Biochemist: A loop methionine, tucked against an antibody's heavy chain, marks this site on a helix-turn-helix protein from Carnobacteriaceae.

The target sequence is: MFSEKLKDLRKRTKKNQEEVANDLGLTRSNYSHFENGRNQPDNETLVKLANYYNVTTDYLLGHDVPDWATQEDIIDLEEMLNSNVNMAYGGENLTEEEKQRVKDVLTGIFWEKIKDRKK

The starting antibody Fv is: VH: EVQLVQSGAEVKKPGESLKISCKGSGYDRDLTFIGWVRQMPGKGLEWMGIIFPSLSLIRYSPSFQGQVTISADKSITTAYLQWSSLKASDTAMYYCARRIAYSGIGFDYWGQGTLVTVSS VL: DIVMTQTPLSSPVTLGQPASISCRSSQSVVYSNGSKHLSWLQQRPGQPPRLLIYKGSDRFSGVPDRFSGSGAGTDFTLKISRVEAEDVGVYYCMQDLLNLVTFGGGTKVEIK

The two are predicted to dock like this:
């Protein structure tokens, strides 16, 4: 989601992670963790990222929560995601990147199913 | 109508392999987990593990990690419980049960059970 | 692991009288959002388990209203207001917090 959007935006600039981190005043490691989903930026850093890539903060974050979603739906989603990151592929622990992809897939499925119920 | 139909009873000897099945129907399998539960003769329920077939995600109970294999077919209609080498102590009834990922209801529908008897 | 302790082990009950089953967990089974990950199952003789109560107190579809669940945190109770002959069987509490499942040891309900 957020991490995938950052990676795509960076690739459009044709810059590597170190170059983008330098431009933003971040360490390469810190920037890399944003792209890998290991860290979330604080609000100041989120604004820097949005300005750097010439997008809105809403584009980076907000489109993953439907405008018809209730607070209860968001609370239920958080619980579902947190409960499922402790699972593994056939006994292999998930990497942080794999955890994020699992969360992204489950998030999509969750919103599609809840949307169908609200019709 | 939600149904979990398990494969039939098995009579095996120690050292043999076995794969039993649980086929689900009547619900959206994309958003469901299948759990496996052992009940030894005259004993209570023991959770063995759970699988999310859509993403092939598995969690084993610590007591069963490395003792059995839980899997699902690519169509996600059928979950499996598998032993590479059965022991007499594996003699038990084995249930599957489903859990919807987003509902919070827990194991709401159960299979009929598969009796596994392991004896010389 | 969260250990689930049920009492009593056996509950012989006169037909038409109430029964009460206790389940205590070694840790809270309530998620941080308040969701209670505690269920009650019934297993009649020769049958698979059947869901009665979920989220601590919610009756599953088709479950008679003589079954009720209550409790919070680590202490939960299943009550049968008037035991009928069909209620004979073993009752289990179950927790599934964070997709890690454990069962209580079971309580056998039988008619005196």
């Amino acid at each position: 989601m957020f991490s995938e959007k950052l990676k795509d935006l960076r690739k459009r600039t044709k810059k590597n992670q170190e170059e983008v981190a330098n431009d933003l005043g971040l360490t390469r490691s810190n920037y890399s963790h944003f792209e890998n989903g290991r860290n979330q930026p604080d609000n100041e850093t989120l604004v820097k990222l949005a300005n750097y890539y010439n997008v809105t903060t809403d584009y980076l974050l907000g489109h993953d929560v439907p405008d018809w979603a209730t607070q209860e739906d968001i609370i239920d989603l958080e619980e579902m995601l947190n409960s499922n990151v402790n699972m593994a592929y056939g006994g292999e622990n998930l990497t942080e990147e794999e955890k994020q992809r699992v969360k992204d897939v489950l998030t999509g499925i969750f919103w599609e199913k809840i949307k169908d119920r609200k019709k | 109508e939600v149904q979990l139909v398990q494969s039939g009873a098995e009579v095996k000897k120690p050292g043999e392999s076995l794969k039993i099945s649980c086929k689900g129907s009547g619900y959206d399998r994309d958003l469901t987990f299948i759990g496996w539960v052992r009940q030894m003769p005259g004993k209570g329920l023991e959770w063995m593990g759970i699988i999310f077939p859509s993403l092939s995600l598995i969690r084993y109970s610590p007591s069963f990690q490395g003792q059995v294999t839980i899997s699902a077919d690519k169509s996600i209609t059928t979950a499996y419980l598998q032993w590479s080498s059965l022991k007499a102590s594996d003699t038990a009834m084995y249930y599957c049960a489903r859990r919807i990922a987003y509902s919070g209801i827990g194991f709401d529908y159960w299979g009929q059970g598969t009796l596994v008897t392991v004896s010389s | 692991d969260i250990v689930m302790t049920q009492t009593p082990l056996s509950s012989p009950v006169t037909l038409g009288q109430p029964a009460s089953i206790s389940c205590r967990s070694s840790q809270s089974v309530v998620y941080s959002n308040g969701s209670k990950h505690l269920s009650w199952l019934q297993q009649r003789p020769g049958q698979p388990p059947r869901l009665l109560i979920y989220k601590g107190s919610d009756r599953f579809s088709g479950v008679p209203d003589r079954f009720s669940g209550s409790g919070a945190g680590t202490d939960f109770t299943l009550k049968i207001s008037r035991v009928e002959a069909e209620d004979v069987g073993v009752y289990y509490c179950m927790q599934d917090l964070l997709n890690l499942v454990t069962f209580g040891g079971g309580t056998k309900v039988e008619i005196k």

Structural biologist: That methionine is M87. Structures and outcomes here are computed rather than measured, with each mutation's effect inferred from the modelled interface. Binder residues take H: or L: for the heavy or light chain, target residues have no prefix, and numbering is sequential along each chain. The reference is the best design so far, initially the starting Fv.

Biochemist: H:L55 rests against V105 and L106. Is the Fv a worse binder after H:L55Y?

Structural biologist: Yes, it is predicted to bind worse, so the leucine stays. The variant cannot be placed reliably on the target. Tyrosine may be too bulky or polar for this hydrophobic patch.

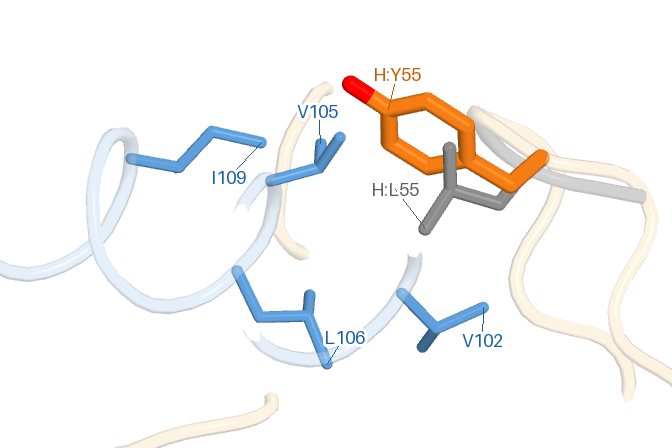
H:L55Y, laid onto the earlier design's pose near V105 and L106, with the old side chain gray, the new one orange and target residues blue. These views use one predicted model apiece and draw its polar contacts as dashes; the description keeps to bonds found in a majority of the models.

Biochemist: H:A101 touches M80, while L:Y31 hydrogen-bonds to E78 and N82 and lies against E79. Does H:A101G with L:Y31W compromise recognition?

Structural biologist: Yes, predicted recognition suffers badly, and neither is kept. No dependable binding arrangement emerges. Glycine removes the methyl group beside M80 and tryptophan lacks tyrosine's hydroxyl, so either could be responsible.

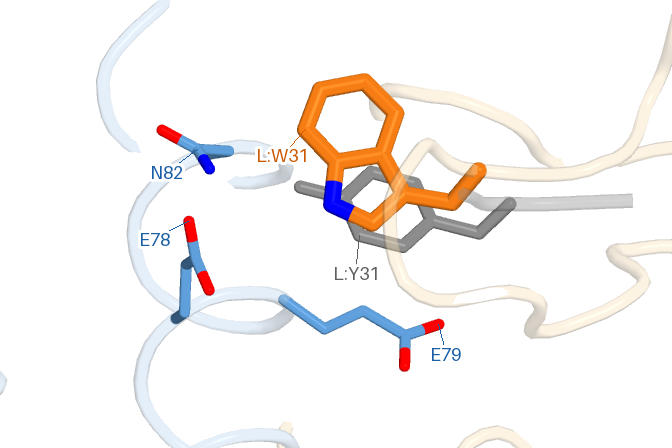
L:Y31W beside target residues E78, E79 and N82.

Biochemist: H:S103 has no consistent partner, and L:S35 only grazes E79. Would H:S103G with L:S35R make the Fv bind any differently?

Structural biologist: Yes, more strongly in the prediction, and this becomes the reference. L:R35 forms salt bridges with E72, D76 and E79, and the H:G103 backbone hydrogen-bonds to D76, though H:F33 loses contact with N84. A positive charge plausibly suits this acidic helix face, but the mutations' contributions cannot be separated.

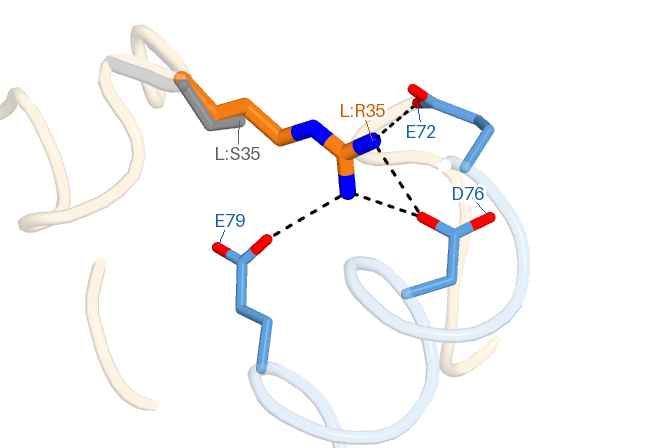
L:S35R with E72, D76 and E79, the old binder laid onto the new pose.

Biochemist: H:S56 skims A88, Y89 and G90, and H:G103 has that backbone bond to D76. Would a variant with H:S56I and H:G103H bind less well?

Structural biologist: No, it is expected to bind about as well, and the reference stands. Isoleucine still only skims the loop. Histidine keeps the backbone bond and adds a side-chain hydrogen bond to D76, so glycine seems dispensable, though the added bond brings no evident gain.

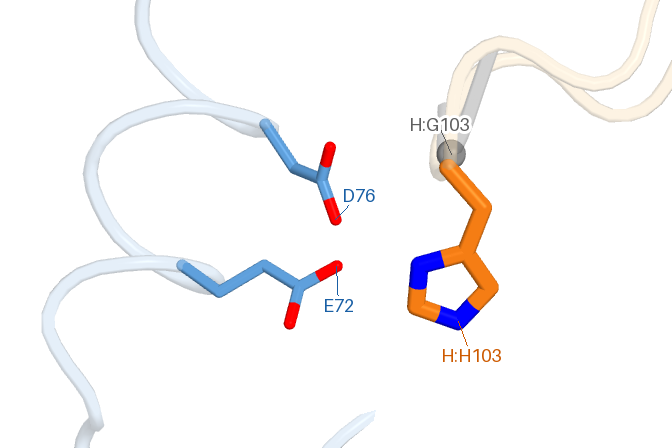
H:G103H near target residues E72 and D76.

Biochemist: L:N99 sits against S83 and hydrogen-bonds to its backbone. Is binding worse after L:N99L?

Structural biologist: Yes, computed binding is worse, so asparagine stays. Leucine still touches S83, but its side chain cannot hydrogen-bond, which probably leaves that backbone group without a partner.

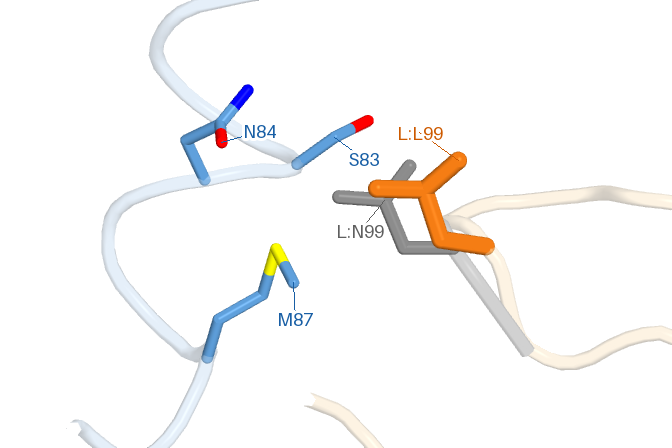
L:N99L with target residues S83, N84 and M87.

Biochemist: H:D28 forms a salt bridge with K113, and H:A101 contacts M80. Do H:D28Q and H:A101M together compromise recognition?

Structural biologist: Yes, modelled recognition is compromised, and both are dropped. Glutamine offers K113 a neutral hydrogen bond, while methionine reaches L106 as well as M80. H:D30 also loses K113, and H:R59 its bond to the N86 backbone. The lost charge pairing may be the cost, or methionine may crowd the interface.

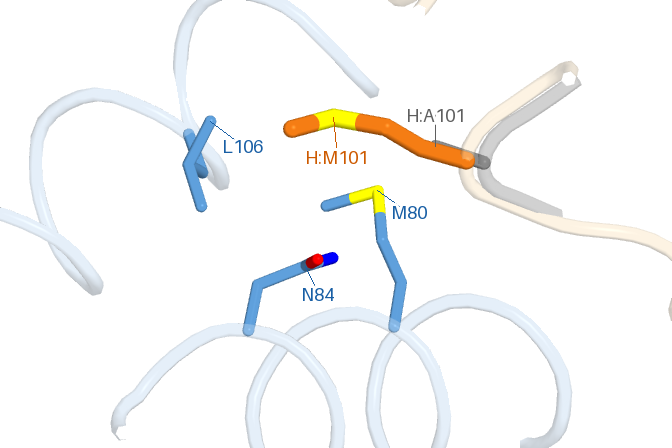
H:A101M among target residues M80, N84 and L106.

Biochemist: L:N33 leans on I75 and hydrogen-bonds to E79. Would L:N33H change binding?

Structural biologist: Yes, predicted binding is stronger, and the mutation joins the reference. Histidine keeps the I75 contact without the E79 bond. Elsewhere, H:F33 and H:L57 now meet N84 and H:S56 meets Y89, while hydrogen bonds from H:R59 to N86 and L:Y31 to E78 disappear. The Fv may settle differently, but the local contacts don't explain the gain.

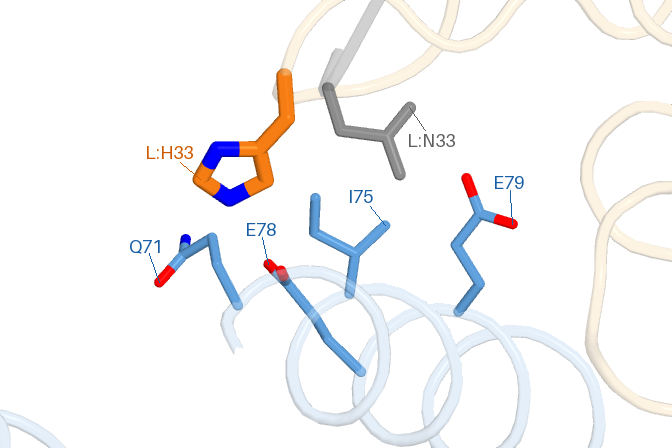
L:N33H alongside Q71, I75, E78 and E79 of the target.

Biochemist: H:L57 nestles against N84, M87 and L94, and L:R35 pairs with E72, D76 and E79. Would a variant with H:L57Y and L:R35K bind less well?

Structural biologist: Yes, far less well by prediction, so neither is retained. With no trustworthy pose, explanations are tentative. Tyrosine may overfill the space beside M87, or lysine, despite its charge, may not span the acidic residues as arginine's broad guanidinium group does.

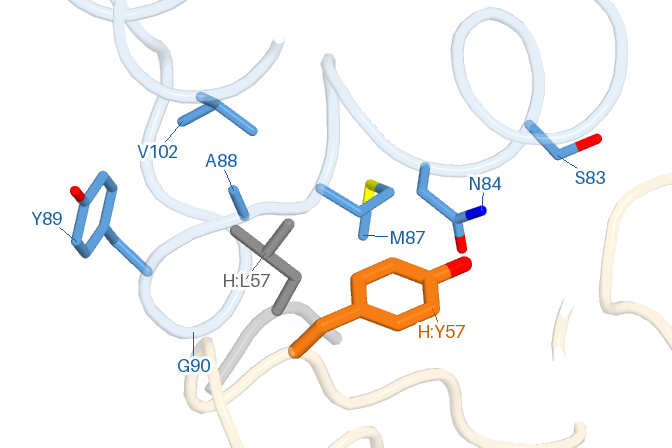
H:L57Y near target residues N84, M87, Y89 and V102.

Biochemist: H:L31 contacts M80, I109, F110 and K113, while L:S32 brushes E78. Is the Fv a worse binder after H:L31M and L:S32D?

Structural biologist: Yes, it is computed to bind worse, and the reference holds. Methionine keeps the hydrophobic partners but loses K113, and aspartate puts a negative charge close to E78. Repulsion is a plausible cause, although the altered packing could matter too.

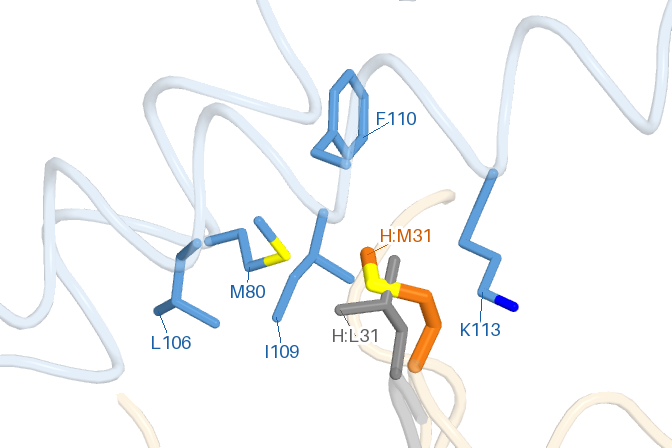
H:L31M with target residues M80, I109, F110 and K113.

Biochemist: L:L98 lies just within reach of N82 and S83. Does L:L98N compromise recognition?

Structural biologist: No, predicted recognition is essentially unaffected, and leucine remains. Asparagine makes only a glancing contact with S83, suggesting that this position contributes little.

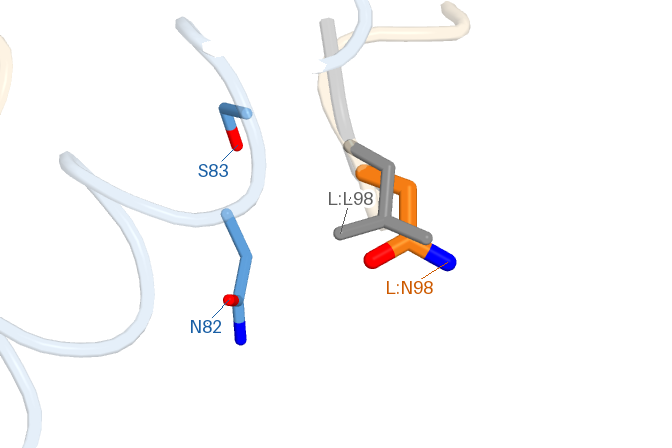
L:L98N next to target residues N82 and S83.

Biochemist: H:L57 touches N84, M87 and L94, and H:Y102 lies against D76, F110, I114 and R117. Would H:L57I with H:Y102F alter binding?

Structural biologist: Yes, modelled binding is far weaker, and both are discarded. Isoleucine retains only M87, phenylalanine loses F110 and I114, and the salt bridge from L:K55 to E72 goes too. Both mutations look conservative, yet moving a branch or removing a hydroxyl may upset a close fit. Which matters more is unresolved.

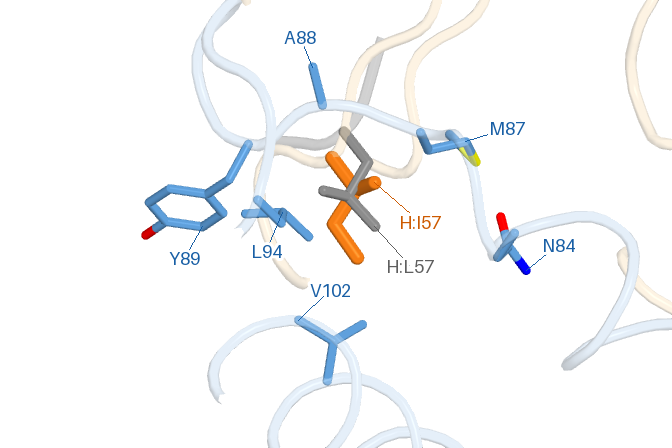
H:L57I among target residues N84, M87, Y89 and L94.

Biochemist: H:F33 presses against N84 and M87. Would the H:F33Y variant bind less well?

Structural biologist: No, it is predicted to bind better, and it becomes the reference. Tyrosine preserves the ring contacts and adds a hydrogen bond to N84, while L:H33 gains one to E78. The hydroxyl probably helps by satisfying a polar neighbour without sacrificing packing.

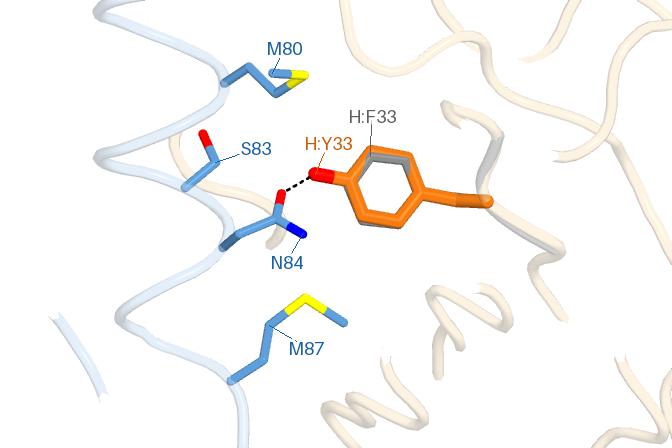
H:F33Y with M80, S83, N84 and M87 of the target.

Biochemist: H:R59 lies along M87, and L:S32 lightly touches E78 and E79. Is binding worse after H:R59E and L:S32L?

Structural biologist: No, expected binding is about the same, so the reference is unchanged. Glutamate still contacts M87, and leucine settles against E78. Since the charge reversal is tolerated in this pair, H:59 may contribute mainly through its carbon chain.

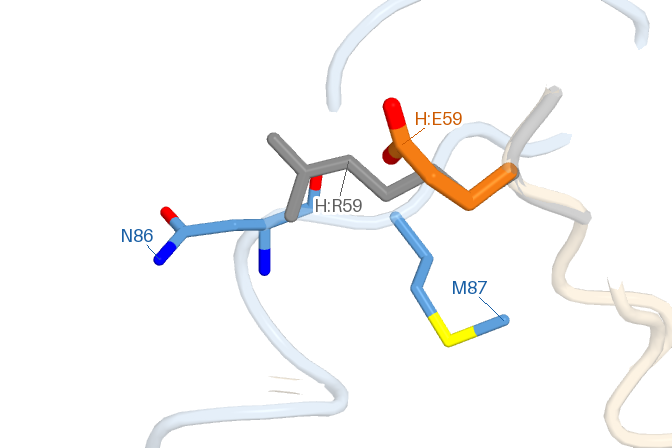
H:R59E beside target residues N86 and M87.

Biochemist: L:H37 hydrogen-bonds to E79. Does L:H37N impair recognition?

Structural biologist: No, computed recognition is much the same, and histidine stays. Asparagine also bonds to E79, so either donor seems adequate, even though the bond from L:H33 to E78 is lost.

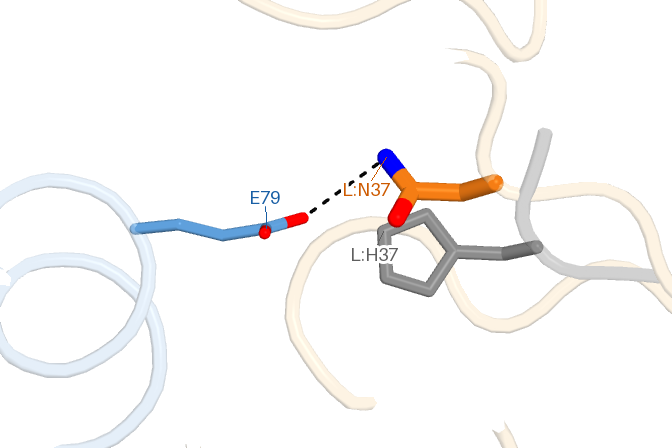
L:H37N with target residue E79.

Biochemist: L:L98 now rests on N82. Would L:L98I leave the Fv binding any differently?

Structural biologist: No, essentially no differently in the prediction, and it is not adopted. Isoleucine merely brushes N82, S83 and N86, again suggesting a tolerant edge position.

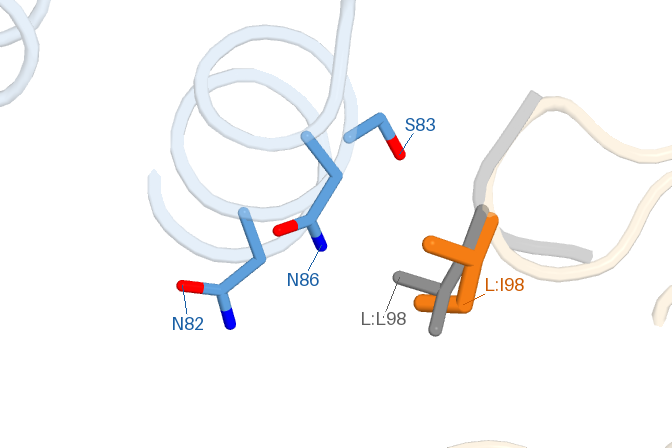
L:L98I near target residues N82, S83 and N86.

Biochemist: Which design ranks best overall?

Structural biologist: The one carrying H:F33Y, H:S103G, L:N33H and L:S35R. It has a confidently modelled interface and is predicted to bind far better than the start.

Its sequence is: VH: EVQLVQSGAEVKKPGESLKISCKGSGYDRDLTYIGWVRQMPGKGLEWMGIIFPSLSLIRYSPSFQGQVTISADKSITTAYLQWSSLKASDTAMYYCARRIAYGGIGFDYWGQGTLVTVSS VL: DIVMTQTPLSSPVTLGQPASISCRSSQSVVYSHGRKHLSWLQQRPGQPPRLLIYKGSDRFSGVPDRFSGSGAGTDFTLKISRVEAEDVGVYYCMQDLLNLVTFGGGTKVEIK

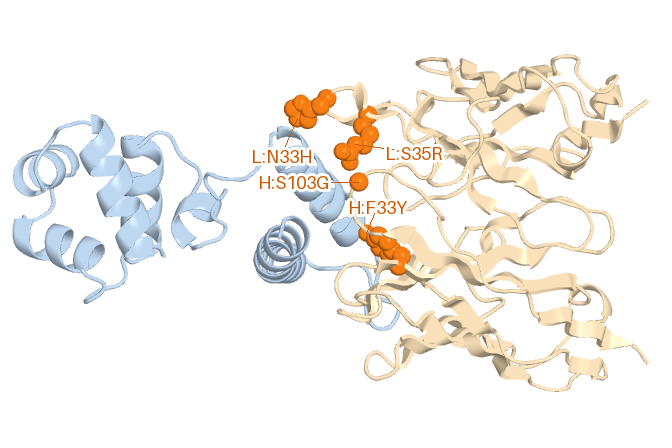
The whole final complex, with the target pale blue, the binder pale orange and side chains that differ from the start as orange spheres.

Biochemist: What does this target want from a binder?

Structural biologist: Along the acidic helix face of E72, D76, E78 and E79, the predictions favor positive charge and hydrogen-bond donors: arginine at L:35, lysine at L:55, histidine at L:33, histidine or asparagine at L:37, and the H:103 backbone. K113 takes the opposite charge, from H:D28 and H:D30.

The hydrophobic surface around M80, M87, L94, L106 and F110 is matched by leucines at H:31, H:55 and H:57, alanine at H:101, and the rings of H:F52 and H:Y102. The polar stretch from N82 to N84 suits tyrosines at H:33 and L:31 and asparagine at L:99, while H:I58 pairs backbone to backbone with A88. H:56, H:59 and L:98 appear more forgiving.

The predictions disfavor tyrosine at H:55 and leucine at L:99. Less certainly, since those mutations come in pairs, they also argue against placing negative charge beside E78, neutralizing H:D28, or reshaping the close-fitting side chains at H:57, H:101, H:102 and L:31.